# Mutating a nanobody against a DUF4287 domain-containing protein

A lone phenylalanine stands out among the lysines, glutamates and aspartates at this site on the DUF4287 domain-containing protein from Pedobacter sp. KBW06. It is the only aromatic residue in a patch of helices and short loops, and the binder modelled against it was a nanobody (VHH) of 122 residues. All the structures and effects described here came from computer prediction, and none was measured.

Target sequence, possibly one domain of the protein: MSFQAYLKTIKEKTGLGPVDFKKIADEKGFSENGQLKTNIKATEIVNWLKQDFELGHGHAMAVYALLKGIKDEKSA

Starting nanobody: QVQLVESGGGSAQPGGSLRLSCAVSGSISSFYVAGWFRQAPGKQRELVARIRREDGSTNYADSVKGRFTISRDNGWNTVYLQSNSLKPEDSAVYYCNVLLKRSGSPSYTPYWGQGTQVTVSS

Folding the sequences together gives this model.
Amino acid sequence: MSFQAYLKTIKEKTGLGPVDFKKIADEKGFSENGQLKTNIKATEIVNWLKQDFELGHGHAMAVYALLKGIKDEKSA
Amino acid sequence: QVQLVESGGGSAQPGGSLRLSCAVSGSISSFYVAGWFRQAPGKQRELVARIRREDGSTNYADSVKGRFTISRDNGWNTVYLQSNSLKPEDSAVYYCNVLLKRSGSPSYTPYWGQGTQVTVSS
């Protein structure tokens, strides 16, 4: 599944996109200016997204990749 | 505590309309987004509509575009879903969902209502 397909499904399931998840993560204390703090583990992000947004593992990892800076909303 | 109470559900004929309301109460410092989801028997819960506090922008599921309108009062005490041109396929339990901060809390947390049944006769 392409990264854009993950983002499409996330938007369909939650109504939220990359900007939203960055803002929410900043407010949660997981990130600063949309970038994950160095002490935050992938498992913490995945568990948060599964719990609060009912995302599956692959979709939660896609949001993690956004927050980690590995991917952005233009990534293929 | 934060509570969401949906109302306005019920039965409708095809082509009819219903206006759903979601009363939000509690000690709330700010809202991020509000929305409506629905779940039919045997199906996954799906997004119907969202509205953002910051700029009022909305998102709709393709299946309801042009027929449903999400809105809210100025104080975000009530979120609405105006559901027009109803079809039997719109029959579901409709849930209000908000992402908000409680007073004294540093972070946005999702809250869900208990749901209101919408039934459109076939």
């Amino acid at each position: 599944m392409s990264f854009q397909a993950y983002l499409k499904t996330i938007k369909e399931k939650t109504g939220l996109g990359p900007v939203d998840f960055k803002k929410i993560a900043d407010e949660k204390g997981f990130s600063e200016n949309g970038q994950l703090k160095t002490n935050i583990k992938a498992t913490e992000i995945v568990n948060w997204l599964k719990q609060d947004f009912e995302l599956g593992h692959g979709h939660a990892m896609a949001v993690y990749a956004l927050l980690k800076g590995i991917k952005d909303e233009k990534s293929a | 505590q934060v509570q969401l109470v949906e109302s306005g559900g019920g039965s409708a004929q095809p082509g009819g309309s219903l206006r759903l309301s979601c009363a939000v109460s509690g000690s709330i410092s700010s809202f991020y987004v509000a929305g409506w989801f629905r779940q039919a028997p045997g199906k996954q819960r799906e997004l119907v509509a969202r509205i953002r506090r910051e700029d009022g922008s909305t998102n709709y599921a393709d299946s309801v575009k042009g027929r449903f309108t999400i809105s809210r009062d100025n104080g975000w005490n009530t979120v609405y879903l105006q559901s027009n041109s109803l079809k039997p396929e719109d029959s579901a339990v409709y849930y209000c969902n908000v992402l908000l901060k409680r007073s004294g809390s540093p972070s946005y947390t999702p809250y869900w209502g208990q749901g209101t049944q919408v039934t459109v006769s076939s």

Residues are numbered sequentially along each chain, without an antibody numbering scheme. In the starting model, the nanobody's L99 in CDR3 rested against that phenylalanine, F53, and against target I24. Also in CDR3, K101 formed a salt bridge with target E27, while S107, Y108 and P110 lay against target K28, E27 and D52, respectively. In CDR1, Y32 hydrogen-bonded to target D20 and leaned on D20 and K23.

From CDR2, R50 hydrogen-bonded to the backbone of target T14 and covered G15. Its neighbour R52 paired with target D20, though close to the like charge of K11, and the nanobody's E54 paired with target K23. The framework added L47 against target G15 and a salt bridge from R45 to the target's own E54.

Every mutation below was in the nanobody, and each mutant was built from the running best and compared with it.

## N59S/K101N/S107P

N59S/K101N/S107P was predicted to destabilize the complex severely and was not kept. In CDR2, serine 59 only grazed target K11, as asparagine had. In CDR3, N101 lost the salt bridge to target E27, and P107 drew back from target K28. Target I24 exchanged its contact with L99 for one with Y108. Proline restricts the backbone and may have reshaped the loop, but the three mutations could not be judged separately.

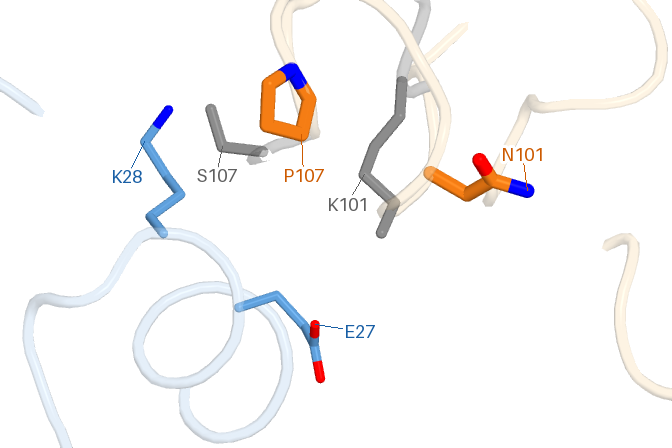
S107P and K101N near target E27 and K28, with old side chains in gray, new ones in orange and target residues in blue. In every panel, a dashed line is a polar contact in that particular model; the text counts only contacts that most of the models share.

## S105E/S107A

S105E/S107A scored about level with the starting design, which remained the running best. CDR3 position 105 had no lasting contact with the target as either serine or glutamate. Alanine at 107 lay against target K28 just as serine had, suggesting that this contact did not need a hydroxyl group.

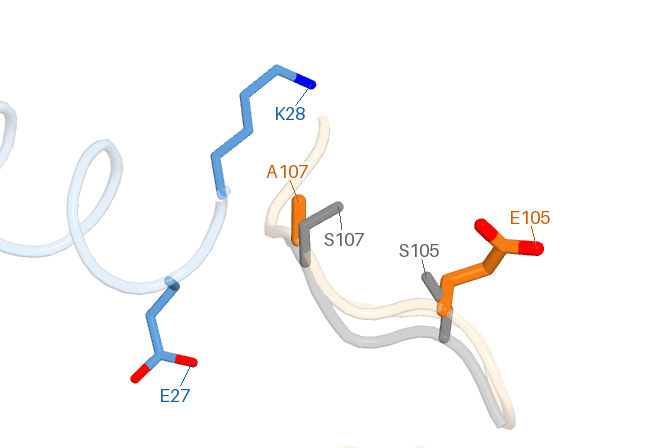
S107A and S105E, shown with target E27 and K28.

## K101M

K101M left the predicted stability essentially unchanged and was not adopted. Methionine has roughly the reach of lysine without its charge, so the salt bridge with target E27 gave way to a glancing contact. That bridge apparently contributed little, as is common when a charge pair has to compete with water.

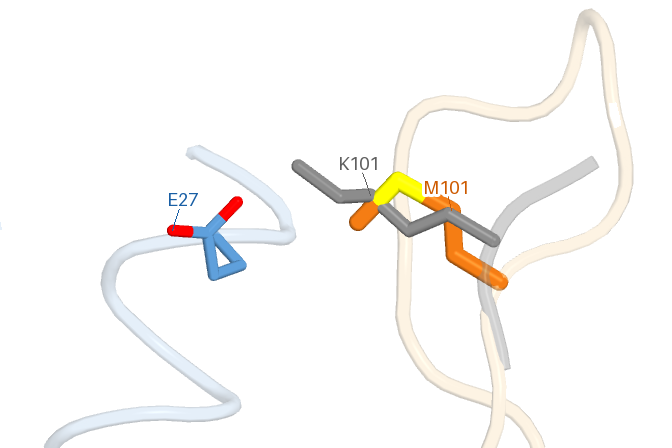
K101M beside target E27.

## S107Y/P110V

The double mutant S107Y/P110V scored far below the running best and was discarded. S107 had touched target K28 and P110 had rested on target D52, but the mutant could not be placed reliably, so its contacts were unknown. Tyrosine may have been too bulky at 107, or replacing the proline may have loosened CDR3.

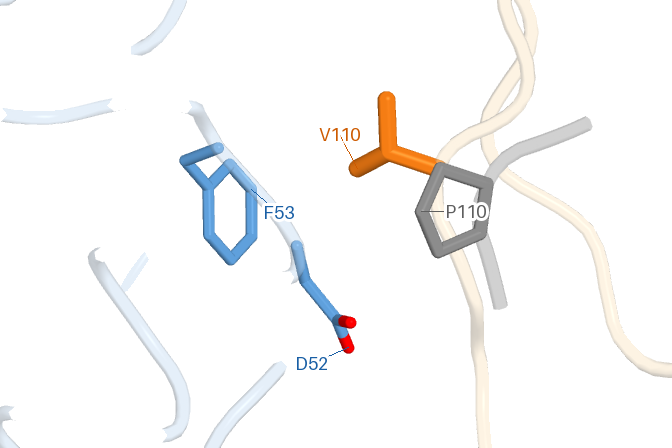
P110V with target D52 and F53.

## R50K/E54A/S107D

A large predicted destabilization followed R50K/E54A/S107D, and the starting design stayed in place. No dependable binding arrangement emerged. Lysine at 50 kept the charge but lacked the flat guanidinium group of the arginine that had bonded to the target's T14 backbone and covered G15. Alanine at nanobody position 54 could not pair with target K23. An aspartate at 107 might have suited nearby target K28, but any benefit was hidden in the combination.

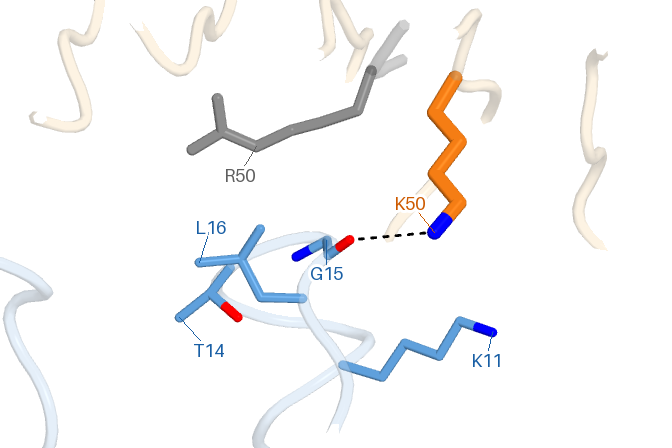
R50K with target K11, T14, G15 and L16.

## Y32K/R50T/N59F

Y32K/R50T/N59F also scored far lower and was set aside, its position on the target uncertain. In CDR1, lysine replaced the ring that had lain against target D20 and K23, bringing a positive charge toward K23. Threonine at 50 was probably too short to reach the target's T14 backbone. With both of these changes present, little could be learned about phenylalanine at 59, near target K11.

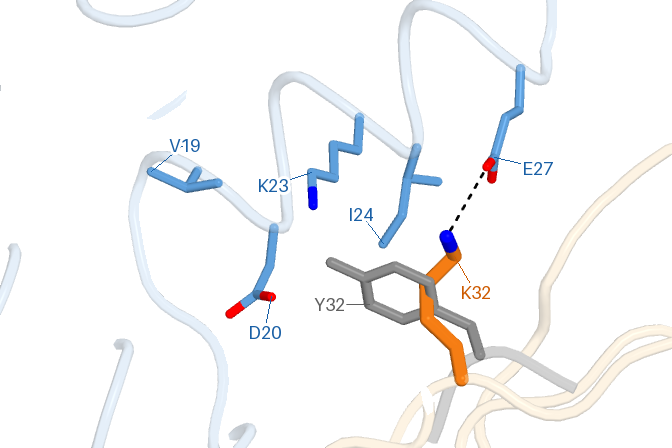
Y32K with target V19, D20, K23, I24 and E27.

## Y32D/P106L

Y32D/P106L was predicted to destabilize the complex greatly and was dropped. The model found no convincing fit. Aspartate at 32 would have removed the aromatic surface and set a negative charge near target D20, the former hydrogen-bond partner. P106 in CDR3 had only brushed target E27, which made position 32 the likelier cause, although an effect on loop shape remained possible.

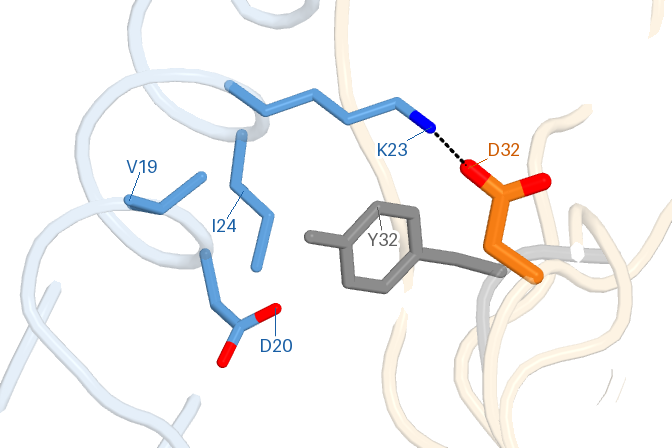
Y32D with target V19, D20, K23 and I24.

## V33K/N59Y/P110R

With V33K/N59Y/P110R, the score fell far below the running best, and the mutant was not retained. Its contacts could not be assigned with confidence. V33 in CDR1 had only skimmed target L16, and N59 had skimmed target K11. A charged lysine may have fitted poorly beside the leucine. Arginine at 110 could in principle have paired with target D52, but it replaced a compact, rigid residue with a long, flexible one.

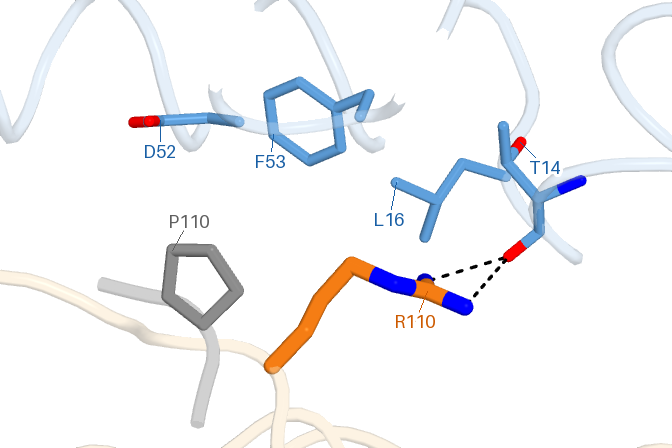
P110R with target T14, L16, D52 and F53.

## L99P

L99P alone was predicted to destabilize the complex drastically, so leucine stayed. It had covered target I24 and F53, a hydrophobic patch within a largely charged surface, and the proline mutant had no reliable placement. Proline both shortens the side chain and removes a backbone hydrogen-bond donor. The loss could therefore have reflected poorer packing, a distorted base of CDR3, or both.

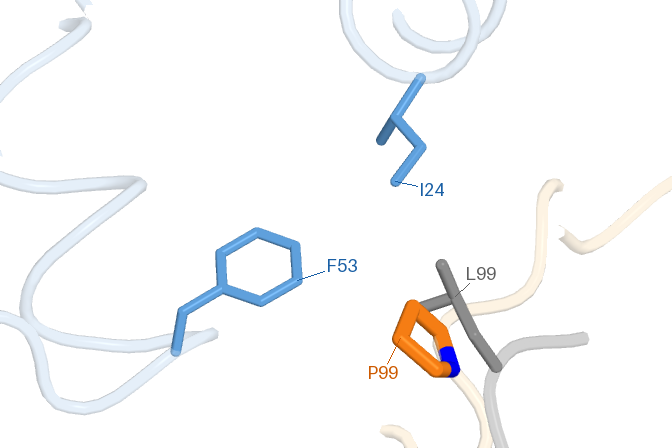
L99P with target I24 and F53.

## P106T

P106T was predicted to stabilize the complex and became the running best. Threonine made only marginal contact with target E27, as proline had, so the contacts did not explain the gain. A less constrained backbone may have let CDR3 settle more comfortably.

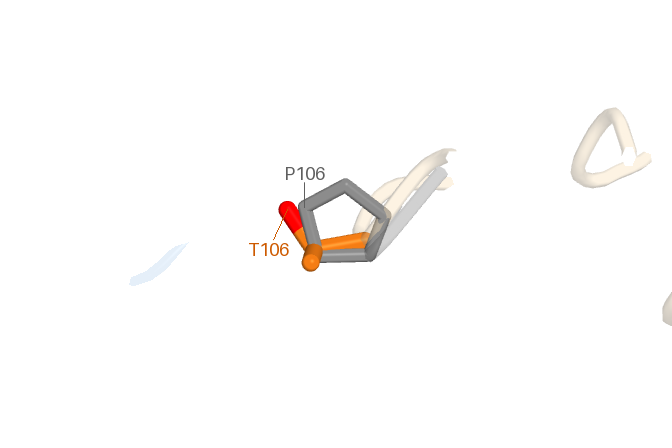
P106T, with no target residue near enough to be drawn.

## R50Y/R52E/N59S

R50Y/R52E/N59S scored far below the P106T design and was rejected. It yielded no trustworthy model of the complex. In the running best, R52 had formed a salt bridge with target D20 and a hydrogen bond to the G15 backbone. Glutamate would have relieved the like-charge approach to target K11, but at the probable price of repelling D20. The mutant also gave up the arginine at 50 that had bonded to target T14, while N59 had been only lightly engaged with target K11 and G15.

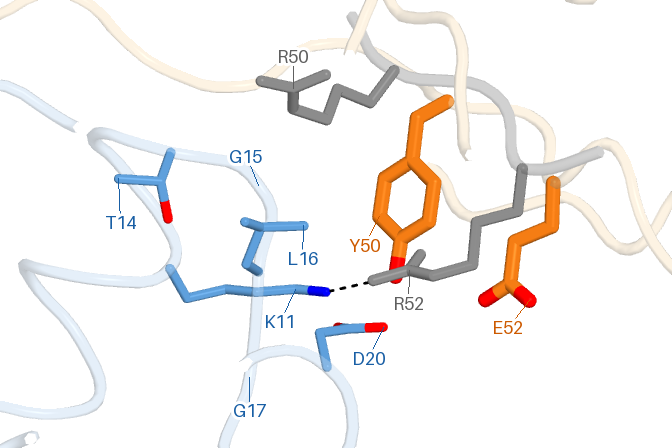
R52E and R50Y with target K11, T14, G15, L16, G17 and D20.

## N59Y/R102L

N59Y/R102L scored above the running best, and both mutations were carried forward. Where asparagine had grazed target K11 and G15, tyrosine lay against K11, E12 and G15. Glycine has no side chain and leaves the backbone open to a flat ring, while lysine and glutamate offer nonpolar stems. Framework L47 also gained contact with target K13 and T14, although R52 lost its hydrogen bond to target G15.

CDR3 position 102 had no steady partner before or after. Tyrosine was thus the more plausible source of the gain, but it was not tested alone. Its earlier appearance with V33K and P110R showed how little a poor combination reveals about any one member.

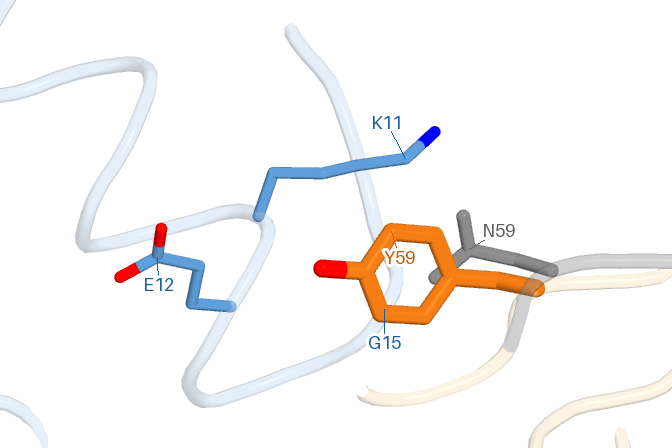
N59Y with target K11, E12 and G15.

## Y59H/K101R/S107V

Y59H/K101R/S107V was predicted to be much less stable in complex and was not pursued. Histidine stayed against target K11 and G15 and added a hydrogen bond to the K11 backbone, but its smaller ring lost E12. R101 preserved the salt bridge with target E27, and V107 made fuller contact with target K28 than serine did in the running best. The contacts looked reasonable and explained the large drop only partly, perhaps through reduced coverage at 59.

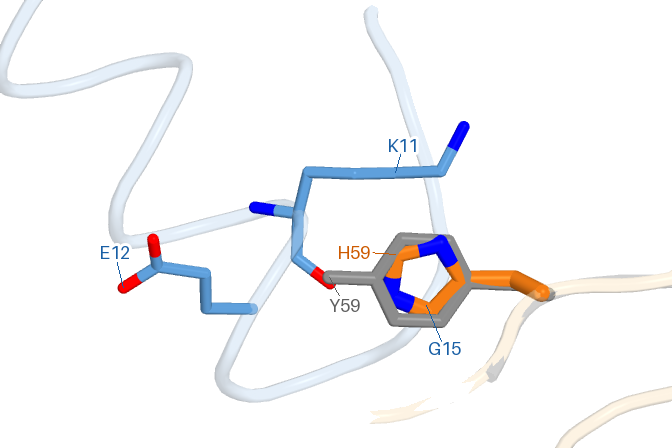
Y59H with target K11, E12 and G15.

## Y59N/K101R

Y59N/K101R likewise scored far below the running best, which was retained. Restoring asparagine left only a faint touch on target K11, and L47 lost target K13. R101 again paired with target E27. The lost packing supported a role for tyrosine at 59, but K101R was present in both this mutant and the previous one and could not be excluded as a cause.

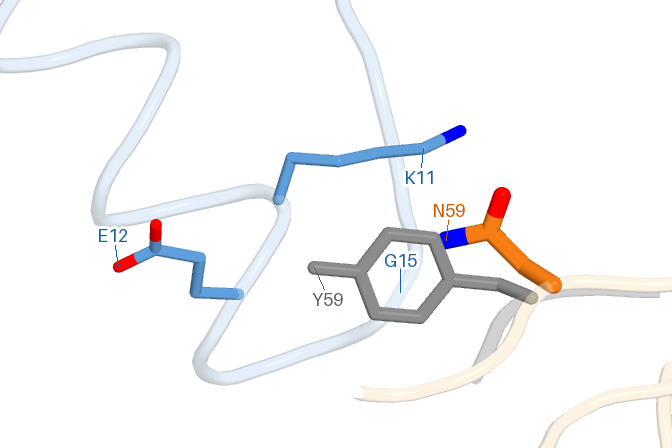
Y59N with target K11, E12 and G15.

## V33A/K101M/T109D

V33A/K101M/T109D was predicted to stabilize the complex, and all three mutations entered the running best. T109 in CDR3 had made no steady contact, whereas aspartate formed a salt bridge with target K28, despite lying near the like charge of target D52. M101 again gave up the bridge to target E27. A33 lost valine's slight contact with target L16, and R50 now lay against that leucine, perhaps using the vacated space. R52 gained packing against target D20, while L99 lost I24.

Because K101M had been neutral in the starting design, the new salt bridge or the rearrangement near position 33 seemed the likelier explanation. Neither was isolated.

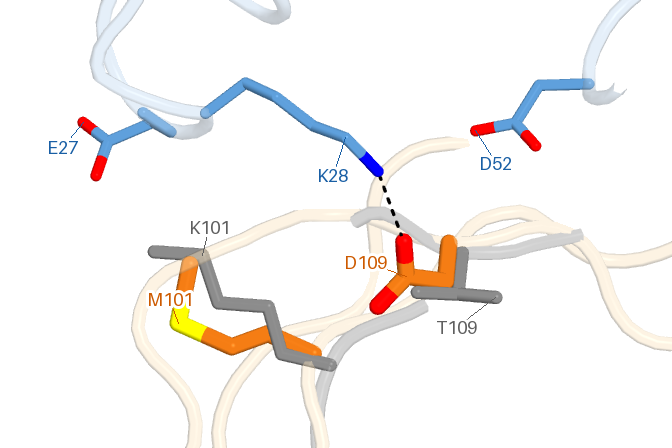
T109D and K101M with target E27, K28 and D52.

## Y32R

The single mutation Y32R sent the score far below the running best and was discarded. Tyrosine had hydrogen-bonded to target D20 while lying across D20, K23 and I24, and the arginine mutant could not be positioned with confidence. Arginine might have paired with D20, but it would also have approached the positive K23. The result suggested that this position needed a rigid ring with a polar tip more than a complementary charge.

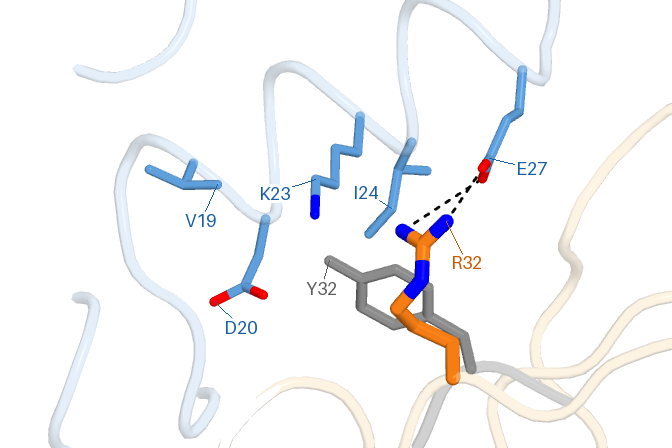
Y32R with target V19, D20, K23, I24 and E27.

## Y32Q/R50K

Y32Q/R50K was predicted to destabilize the complex heavily and went no further. Again, no binding arrangement was credible. Glutamine can donate a hydrogen bond but lacks tyrosine's broad face for target K23 and I24. Lysine at 50 kept the charge without the planar group of the arginine that had met target T14, G15 and L16. Either substitution could have been responsible.

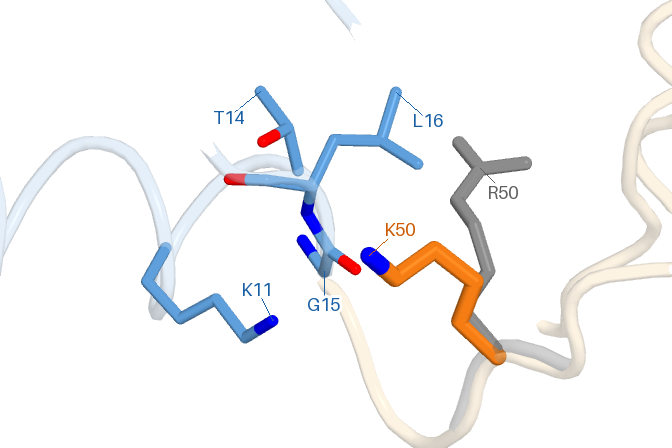
R50K, with the mutant laid onto the earlier design's pose, beside target K11, T14, G15 and L16.

## Y32L/R50Y

Y32L/R50Y scored far lower than the running best and was not kept. Leucine retained contact with target K23 but lost D20, including the hydrogen bond, and I24. Tyrosine at 50 still covered target G15 and L16 but made no bond to the T14 backbone. Elsewhere, Y108 gained target K23 and Y59 lost target G15. Packing alone apparently could not replace the combined packing and hydrogen bonding of the original pair.

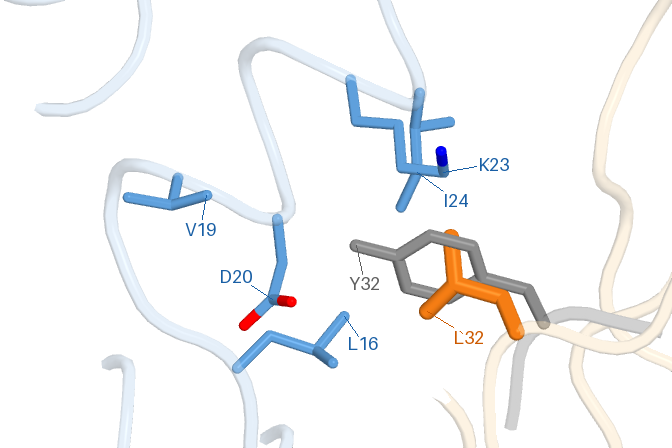
Y32L with target L16, V19, D20, K23 and I24.

## Y59R/D109A

Y59R/D109A brought a large predicted destabilization, leaving the running best unchanged. Arginine touched target K11 and G15 and hydrogen-bonded to the K11 backbone, but it lost E12 and placed a positive charge beside K11. Alanine at 109 no longer engaged the target, losing the salt bridge with K28 along with the unfavorable approach to D52. Both changes plausibly contributed. As with histidine, a new backbone hydrogen bond from position 59 did not rescue the mutant.

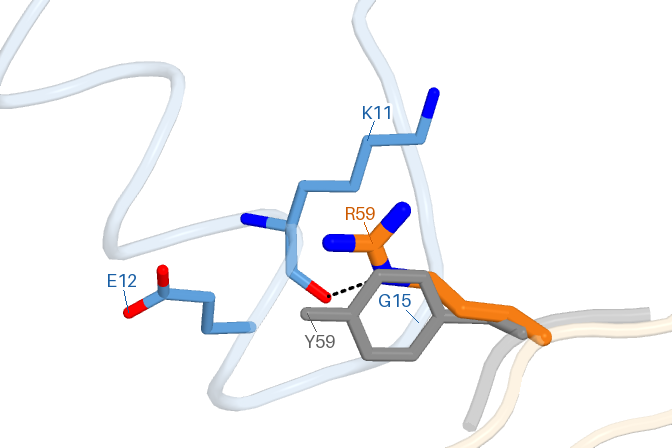
Y59R with target K11, E12 and G15.

## The resulting design

The best design overall carried V33A/N59Y/K101M/R102L/P106T/T109D. It scored far above the starting nanobody, and its interface was predicted with confidence.

Final nanobody: QVQLVESGGGSAQPGGSLRLSCAVSGSISSFYAAGWFRQAPGKQRELVARIRREDGSTYYADSVKGRFTISRDNGWNTVYLQSNSLKPEDSAVYYCNVLLMLSGSTSYDPYWGQGTQVTVSS

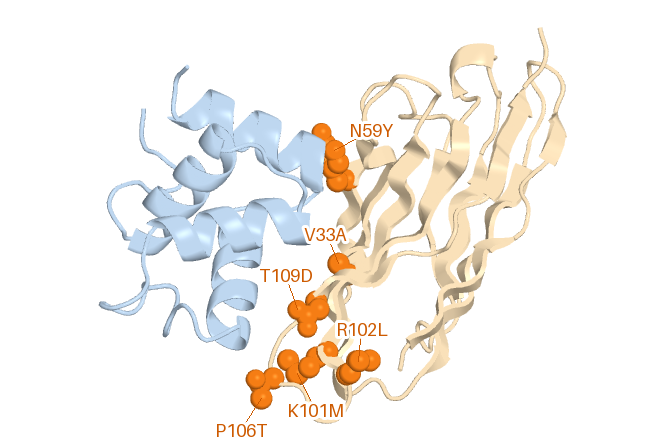
The whole final complex, with the target in pale blue, the nanobody in pale orange and the side chains that differ from the start as orange spheres.

## What the target asks of a binder

The predictions favored flat side chains that covered the target's surface, often with a hydrogen bond as well. Tyrosine at nanobody position 32 spanned target D20, K23 and I24, and arginine at 50 followed the T14–L16 stretch. Tyrosine at 59 covered target K11, E12 and G15. Every mutant that replaced one of these residues scored far lower, although only position 32 was tested alone. Leucine at 99 supplied a hydrophobic partner for target F53.

Around these, the favored design paired nanobody R52 with target D20, E54 with K23, D109 with K28, and R45 with the target's E54. It also kept L47 against target K13 and T14, Y108 against I24 and E27, and P110 against D52. A salt bridge from position 101 to target E27 appeared dispensable. Threonine was preferred to proline at 106, and a small serine or alanine was sufficient at 107.

The predictions argued against a charged residue at 32 and proline at 99. Less directly, they argued against reversing the charge at 52, replacing P110, or giving up the broad ring at 59 for a single backbone hydrogen bond.